Engineer: How does a small helical binder grip a surface where greasy side chains lie among charges and exposed backbone? The target is a nucleotidyltransferase domain-containing protein from Thermoprotei, and the design is a 68-residue minibinder.

Target sequence: MQRRSLNTLKNFLRSRANSLRKRPYLIRKFLNELVCLLGHEATVIVFGGRGSLDTIYSSEPRDLDLMVIVKDNVSKAEELIYNVKPRTLPADIIVLKLDTFNPCKGVLRNMLKKHIIIHDGLGIKSLIDKCVHVI

Starting design: MTKFEEVKRLQSELLQSGDDDEIDQEKLAELREVLKKMQAKRETYPPYQKEILDQKKRFYRRYFGGAQ

Predicted starting complex, target first:
């Protein structure tokens, strides 16, 4: 009885450790695929705990916090993104429409206190920089 | 007008509306109720939509949970 419980715990911890070891690779692969998929139709931002150069690809147990700004059709963009996202990569993904995007206001400004723009297909880096000072 | 589209609309409006630190409590309650209804039917969704639902619920708790 105790040995079965211990083996179950060992297997769980080994699986979790393996998932965390793969995370930097999964993030790099996912972001590269996402940039290729969206091209000039989107701006892709990593924010939150991974929103800095030294944390974006860490093996730490932090979710990927991702903000994707698109010109239109938010629902289609979200569908495309989740179809390429690895199922084993925990991520918080927010897709927002450019015409209502205001990084100076509300919770959104606070969310972007730490961020990296990994791809600026829409050319809005200066809009974001006016509202948010990183580093 | 799917529940997923409704959640995205409500989330976007909540993230970008009002003054700093102020959150529209009526809209927040509406988002919470839509998520609750979606959770009740979670097993009817394909895998990618289950993942979206789970992440929207986690997002709600993380960014709006203190406003319950």
């Amino acid at each position: 009885m105790q040995r079965r419980s211990l083996n179950t715990l060992k297997n769980f911890l080994r699986s979790r450790a393996n998932s965390l070891r793969k995370r930097p690779y999964l993030i790099r692969k996912f972001l590269n695929e996402l940039v290729c998929l969206l091209g000039h139709e989107a701006t892709v931002i990593v924010f939150g705990g991974r929103g800095s150069l030294d944390t974006i690809y860490s093996s730490e147990p932090r979710d990927l916090d991702l903000m994707v700004i698109v010109k239109d059709n938010v629902s289609k963009a979200e569908e495309l993104i989740y179809n390429v996202k690895p199922r084993t990569l925990p991520a918080d993904i927010i897709v927002l429409k450019l015409d209502t995007f205001n990084p100076c206001k509300g919770v959104l400004r606070n969310m972007l206190k730490k961020h990296i723009i990994i791809h600026d297909g829409l050319g809005i880096k200066s809009l974001i920089d006016k509202c948010v000072h990183v580093i | 007008m799917t529940k997923f589209e409704e959640v995205k609309r409500l989330q976007s409006e909540l993230l970008q509306s009002g003054d700093d630190d102020e959150i529209d409590q009526e809209k927040l309650a509406e988002l919470r109720e839509v998520l609750k209804k979606m959770q009740a039917k979670r097993e009817t969704y394909p895998p990618y939509q289950k993942e979206i639902l789970d992440q929207k619920k986690r997002f709600y708790r993380r960014y709006f949970g203190g406003a319950q």

Analyst: It has to cover the greasy patches while giving any polar group it buries a partner, here using mainly its first and third helices. All the structures and binding effects we discuss are computed, not measured.

Engineer: What verdict would you give D20->P in the binder's loop?

Analyst: Neutral; predicted binding is flat. The aspartate forms a salt bridge with target R109, whereas proline rests against target V107. One modest contact may simply replace another, and the starting design stays.

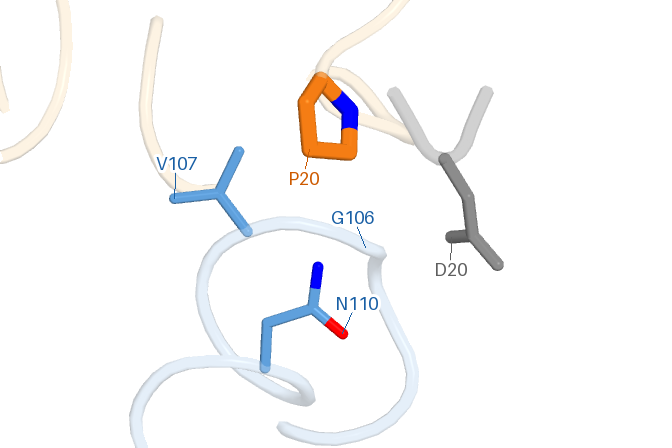
D20->P near target G106, V107 and N110, with the old binder laid onto the new pose, the old side chain gray, the new one orange and target residues blue. Only one of the repeated predictions is pictured each time, with dashes for its possible hydrogen bonds; the text counts only contacts that most of the models share.

Engineer: Would you expect D19->N, next door, to destabilise the complex?

Analyst: No, its predicted stability stays about the same. The aspartate only grazes target G106 and the asparagine has no lasting contact, so this charge seems to contribute little. The substitution is not kept.

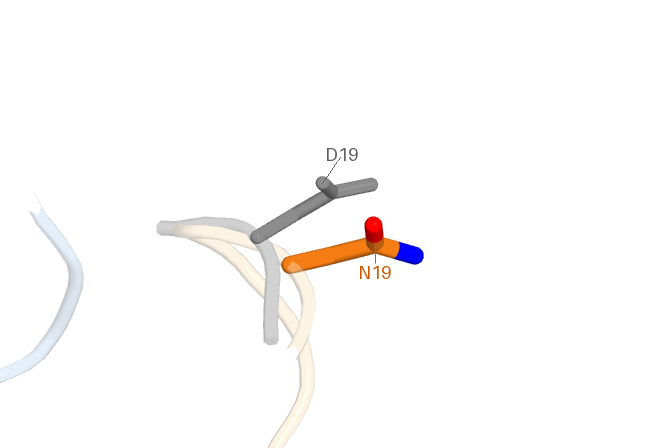
D19->N, with no target residue close enough to draw.

Engineer: Good or bad for binding: L15->D in the first helix?

Analyst: Very bad, by prediction. The leucine lies against target V107 and M111, while its backbone hydrogen-bonds to that of target V107 and L108. The mutant has no reliable pose, so its contacts are unknown. Putting a carboxylate, which is costly to strip of water, into a greasy patch is the likely problem.

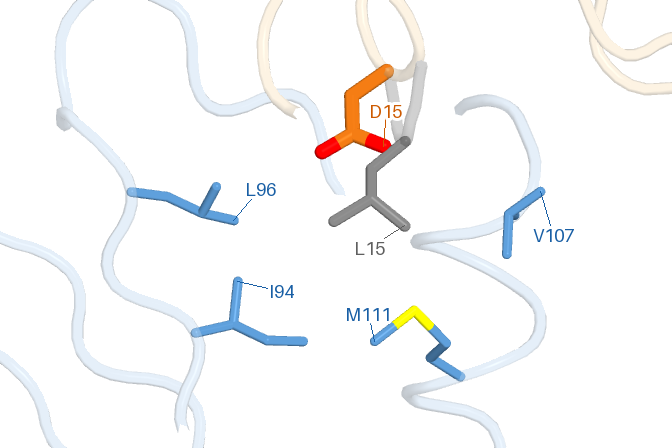
L15->D laid onto the earlier design's pose, near target I94, L96, V107 and M111.

Engineer: Does E51->L, in the third helix, damage the interface?

Analyst: No, binding is predicted to hold. The glutamate sits against target Y82 and pairs with target K85; leucine loses the salt bridge and hardly reaches Y82. Binder Q11 gains contact with target I94, and binder I52 loses target E78. The salt bridge looks dispensable, but with no gain, E51 stays.

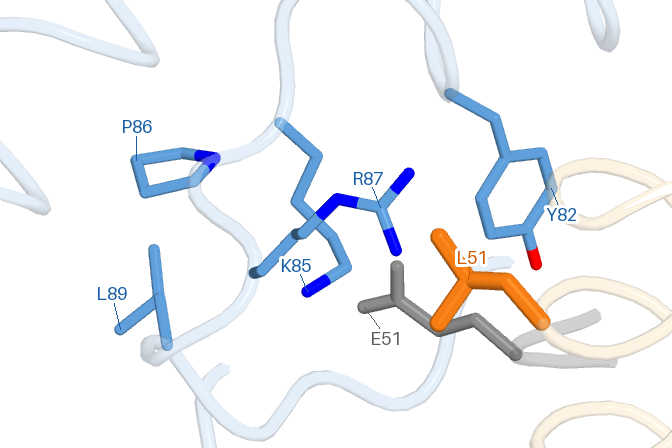
E51->L beside target Y82, K85 and R87.

Engineer: Is Y63->K predicted to improve on the best design so far?

Analyst: No, it is a large step backward. The tyrosine, on the third helix, covers target M111, and with lysine there is no dependable pose. A flexible, charged side chain is probably a poor substitute for a broad ring against methionine.

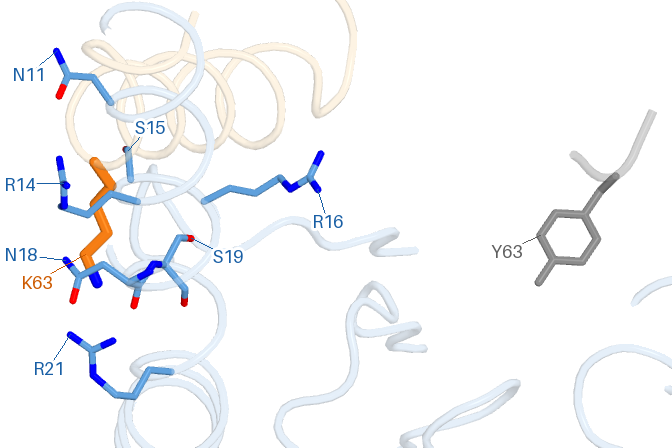
Y63->K laid onto the earlier design's pose, with target N11, R14, S15 and R16 among the residues drawn.

Engineer: Does E51->M make this a weaker binder?

Analyst: Not weaker, just equivalent in the predictions. Methionine keeps the contact with target Y82 and gives up the salt bridge to target K85, while binder Q11 again reaches target I94. The charge once more seems optional, and the starting design remains the reference.

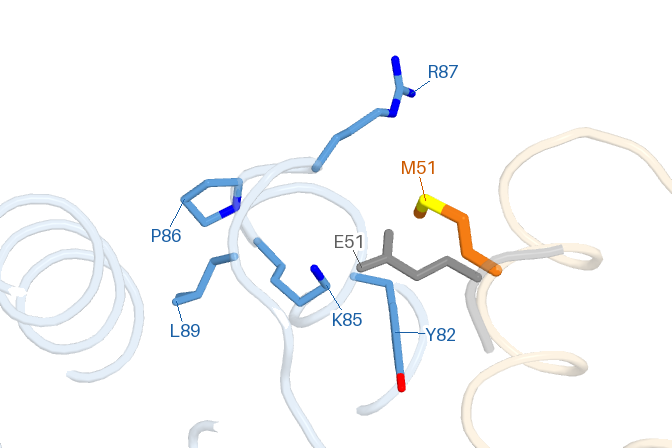
E51->M beside target Y82, K85 and R87.

Engineer: What is your verdict on K56->R, also in the third helix?

Analyst: Unfavourable; predicted binding goes down. Arginine keeps the lysine's salt bridge to target E78 and adds a hydrogen bond to the backbone of target I93. Binder L15 and Q16 gain contacts too, though L15 loses its backbone bond to target V107. These contacts do not clearly explain the decline.

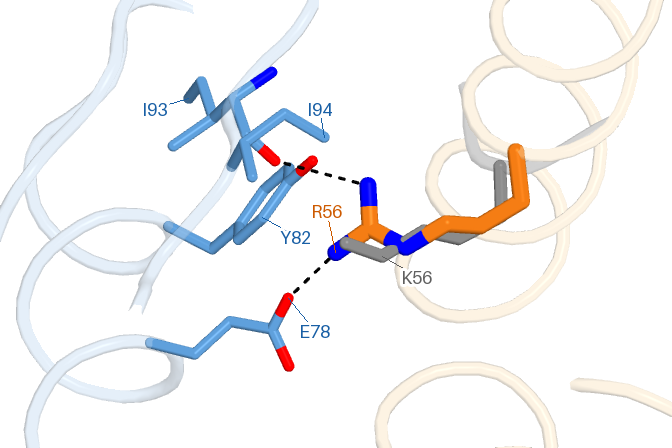
K56->R among target E78, Y82, I93 and I94.

Engineer: Would you expect Q55->N, one position earlier, to destabilise the complex?

Analyst: No, the complex is predicted to be greatly stabilised. The glutamine only brushes target Y82, A91, D92 and I93. Asparagine, one methylene shorter, nestles against Y82 and hydrogen-bonds to both that tyrosine and the backbone of I93, while binder Q11 gains target I94. The shorter reach apparently puts the amide where both partners can use it. This becomes the best design so far.

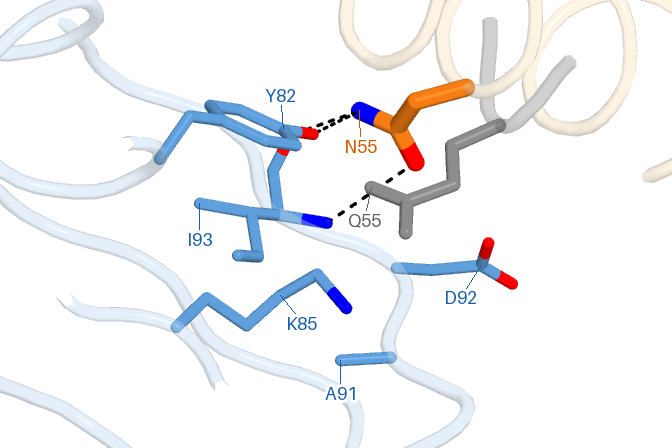
Q55->N among target Y82, K85, A91, D92 and I93.

Engineer: Good or bad for binding: Q16->L in the first helix?

Analyst: Bad, as modelled. The glutamine hydrogen-bonds to the backbone of target T100 and N102 and leans on target F101 and L108. Leucine contacts only T100, and binder L15 loses target I94. This target loop probably needs a polar partner for its backbone, which a hydrocarbon side chain cannot be.

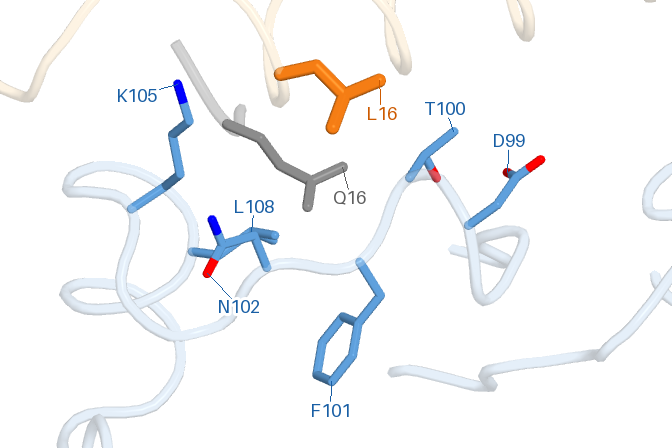
Q16->L near target T100, F101, N102 and L108.

Engineer: Does R62->M, in the third helix, damage the interface?

Analyst: Yes, predicted binding suffers severely. Arginine forms salt bridges with target D65 and D92, while methionine scarcely meets D92. A new bridge from binder D19 to target K105 does not make up for it. The likely cost is leaving two neighbouring carboxylates without their positive partner.

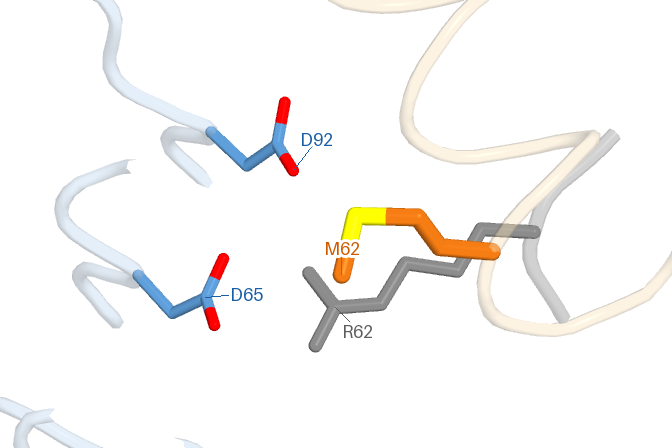
R62->M facing target D65 and D92.

Engineer: Is K8->N, in the first helix, an improvement on the best design so far?

Analyst: Yes, a predicted improvement, and it is carried forward. Lysine lies along target V74, S75 and E78, hydrogen-bonding to S75 and forming a salt bridge with E78. Asparagine keeps V74 and hydrogen-bonds to both S75 and E78, and binder L15 picks up target M111. A compact amide may satisfy these partners with less flexibility to give up.

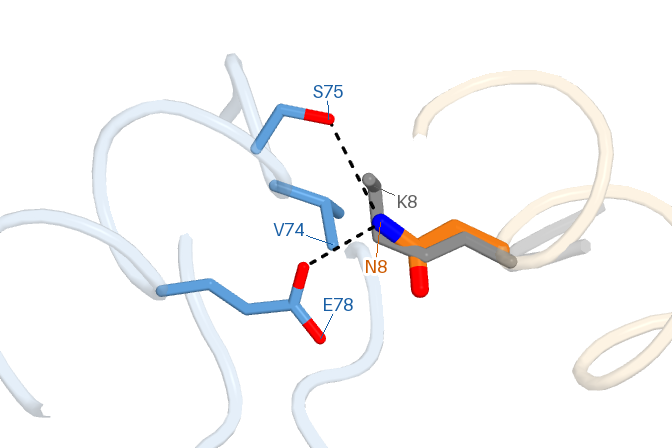
K8->N beside target V74, S75 and E78.

Engineer: Does Q16->R/G18->V/K56->F make a weaker binder?

Analyst: Yes, it is predicted to be weaker. At binder position 16, arginine only touches target T100, losing the glutamine's bonds to the backbone. In the loop, valine skims target G106 much as glycine does. At 56, phenylalanine gives up the salt bridge and hardly contacts target E78. Despite some gains elsewhere, binder L15 also loses target M111 and its backbone bonds to target V107 and L108. The loss at 16 echoes the leucine mutant, but no single substitution can be blamed.

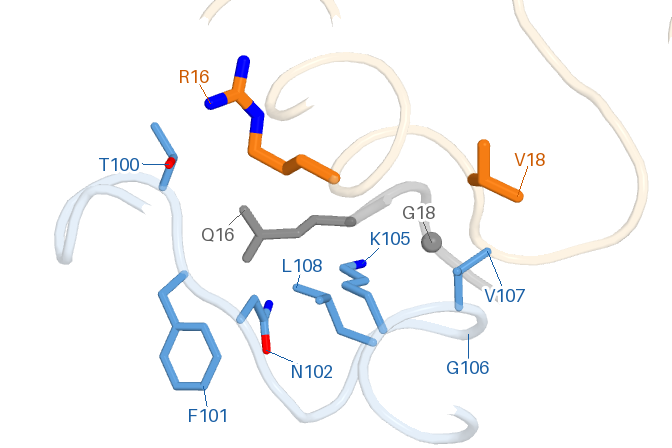
Q16->R and G18->V near target T100, N102, G106, V107 and L108.

Engineer: What verdict would you give N8->F/E51->Y/N55->F?

Analyst: Strongly unfavourable; predicted binding falls a long way. Binder F8 touches target V74, L96 and K97 but drops the hydrogen bonds to S75 and E78. Binder Y51 keeps target Y82 without the salt bridge to K85. Binder F55 lies on target K85 and I93, giving up the bonds to Y82 and the I93 backbone. Aromatic bulk seems a poor exchange for well-placed amides, though the three effects cannot be separated.

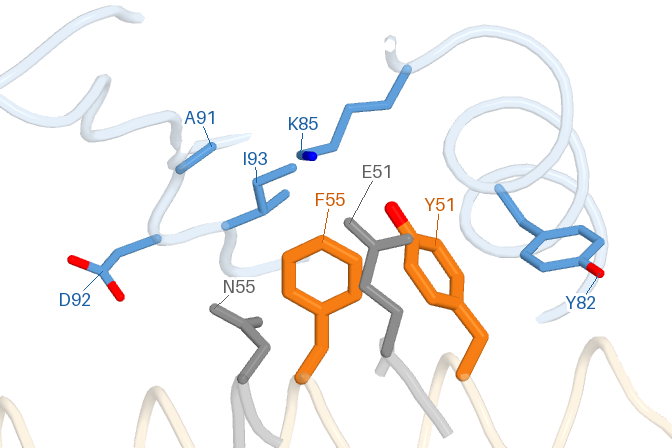
N55->F and E51->Y near target Y82, K85, D92 and I93.

Engineer: Would you expect D20->P/K56->Y/F59->I to destabilise the complex?

Analyst: No, the prediction is a more stable complex, and all three are kept in the best design so far. Binder D20 has no persistent contact by this stage, whereas proline sits on target G106 and V107. Binder Y56 replaces the salt bridge to target E78 with packing and a hydrogen bond, the latter impossible for phenylalanine. On the third helix, binder I59 keeps the phenylalanine's contact with target I94 but not M111. Binder N8 also trades its bond to target E78 for one to the backbone of target V95. Proline alone was neutral earlier, which hints at the other two without isolating either.

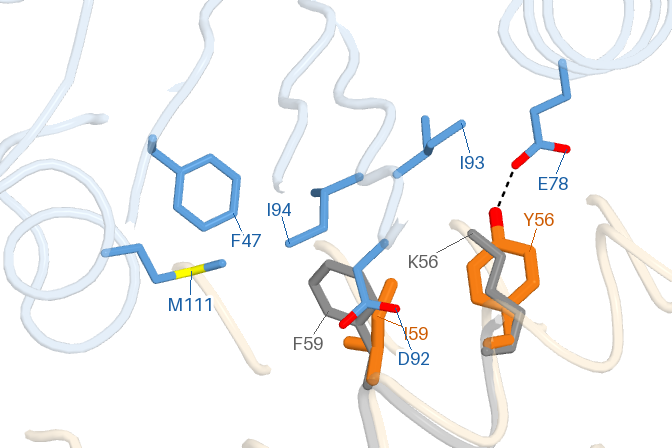
F59->I and K56->Y near target F47, E78, I94 and M111.

Engineer: Good or bad for binding: P20->S?

Analyst: Neither, according to the predictions. Serine loses the proline's contacts with target G106 and V107, while binder L15 gains target L108 and M111, and binder E5 loses a hydrogen bond to target S75. Proline stays, but it appears unnecessary for the preceding gain.

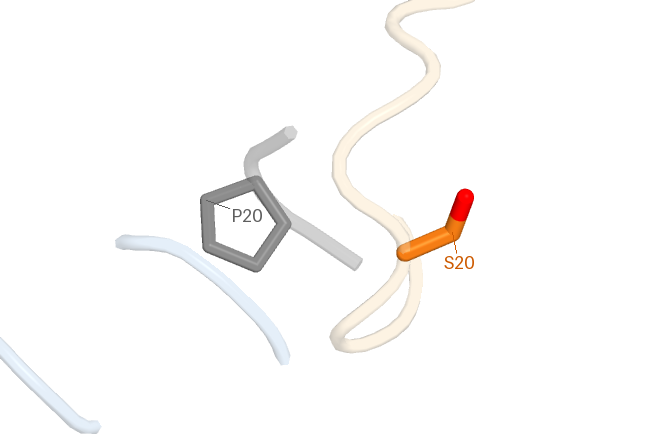
P20->S with the old binder laid onto the new pose and no target residue close enough to draw.

Engineer: Does R62->K damage the interface?

Analyst: No, binding is expected to hold. Lysine preserves both salt bridges, to target D65 and D92. Set beside the methionine mutant, this suggests that positive charge matters more than arginine's particular shape. Arginine is retained.

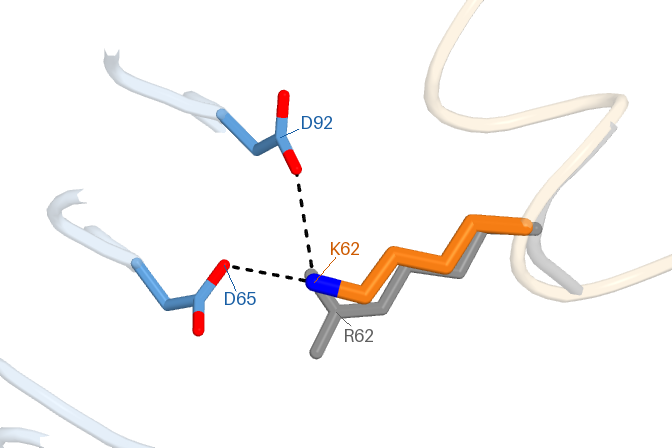
R62->K facing target D65 and D92.

Engineer: Is Q11->Y/S17->Q/N55->V an improvement on the best design so far?

Analyst: No, it is predicted to be a big step backward. On the first helix, binder Q11 only grazes target I94, and tyrosine finds no stable contact. Binder position 17 stays at the fringe of target G106 as either serine or glutamine. Binder V55 touches target D92 but loses the asparagine's packing and hydrogen bonds with target Y82 and I93. Binder L15, P20 and Y56 also shed contacts. Position 55 is the main suspect, although it does not change alone.

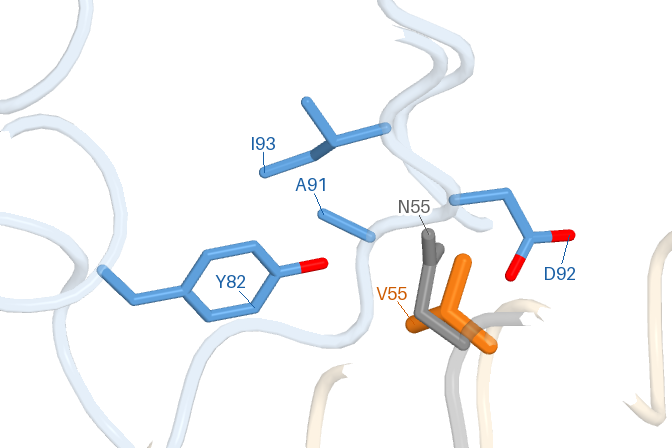
N55->V among target Y82, A91, D92 and I93.

Engineer: Does E51->W make a weaker binder?

Analyst: Not weaker; the two are predicted to be about equal. Here the glutamate touches target Y82 and forms salt bridges with target K85 and R87. Tryptophan instead lies against Y82 and R87, and binder E5 loses its bond to target S75. As with leucine and methionine, the position seems tolerant, and glutamate stays.

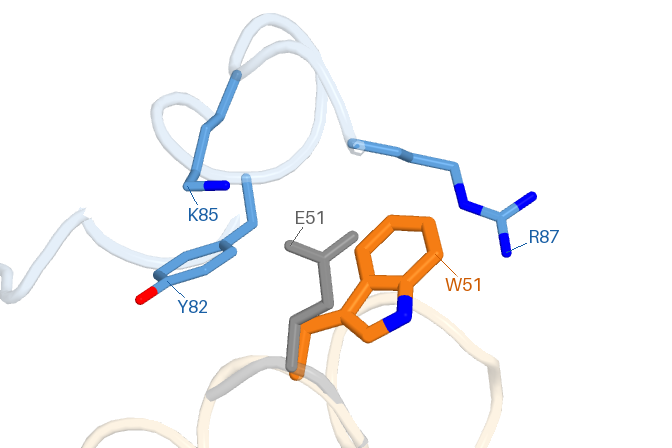
E51->W beside target Y82, K85 and R87.

Engineer: Which design comes out best overall?

Analyst: The one carrying K8->N/D20->P/Q55->N/K56->Y/F59->I. It is predicted to bind far better than the start, with a confidently modelled interface.

Final design: MTKFEEVNRLQSELLQSGDPDEIDQEKLAELREVLKKMQAKRETYPPYQKEILDNYKRIYRRYFGGAQ

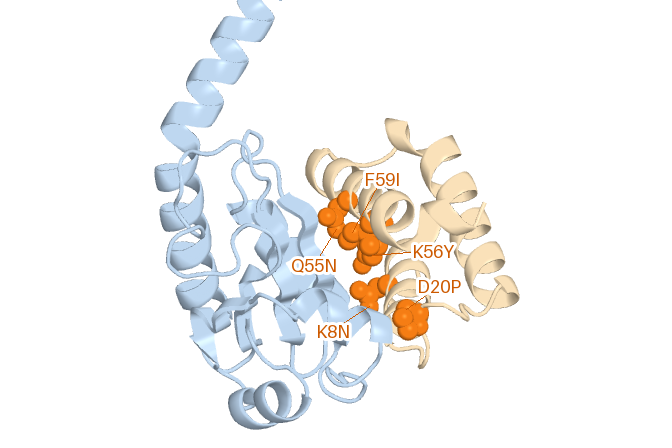
The whole final complex, with the target pale blue, the binder pale orange and side chains that differ from the start as orange spheres.

Engineer: So what does this target want from a binder?

Analyst: The predictions favour hydrophobic cover beside precisely placed polar groups. On the binder, that means leucine at 15 against target I94 and V107, and tyrosine at 63 on target M111. It means asparagine at 55 for target Y82 and the I93 backbone, glutamine at 16 for the backbone of target T100 and N102, and asparagine at 8 near target V74. Binder position 62 needs a positive charge, arginine or lysine, for target D65 and D92. Tyrosine at 56 against target E78 and isoleucine at 59 on target I94 are favoured together, with their separate worth unknown.

Binder positions 19, 20 and 51 tolerate the single substitutions tried. The predictions argue against aspartate at 15, lysine at 63, arginine at 56, removing the charge at 62, and trading the amides at 16 or 55 for greasy side chains.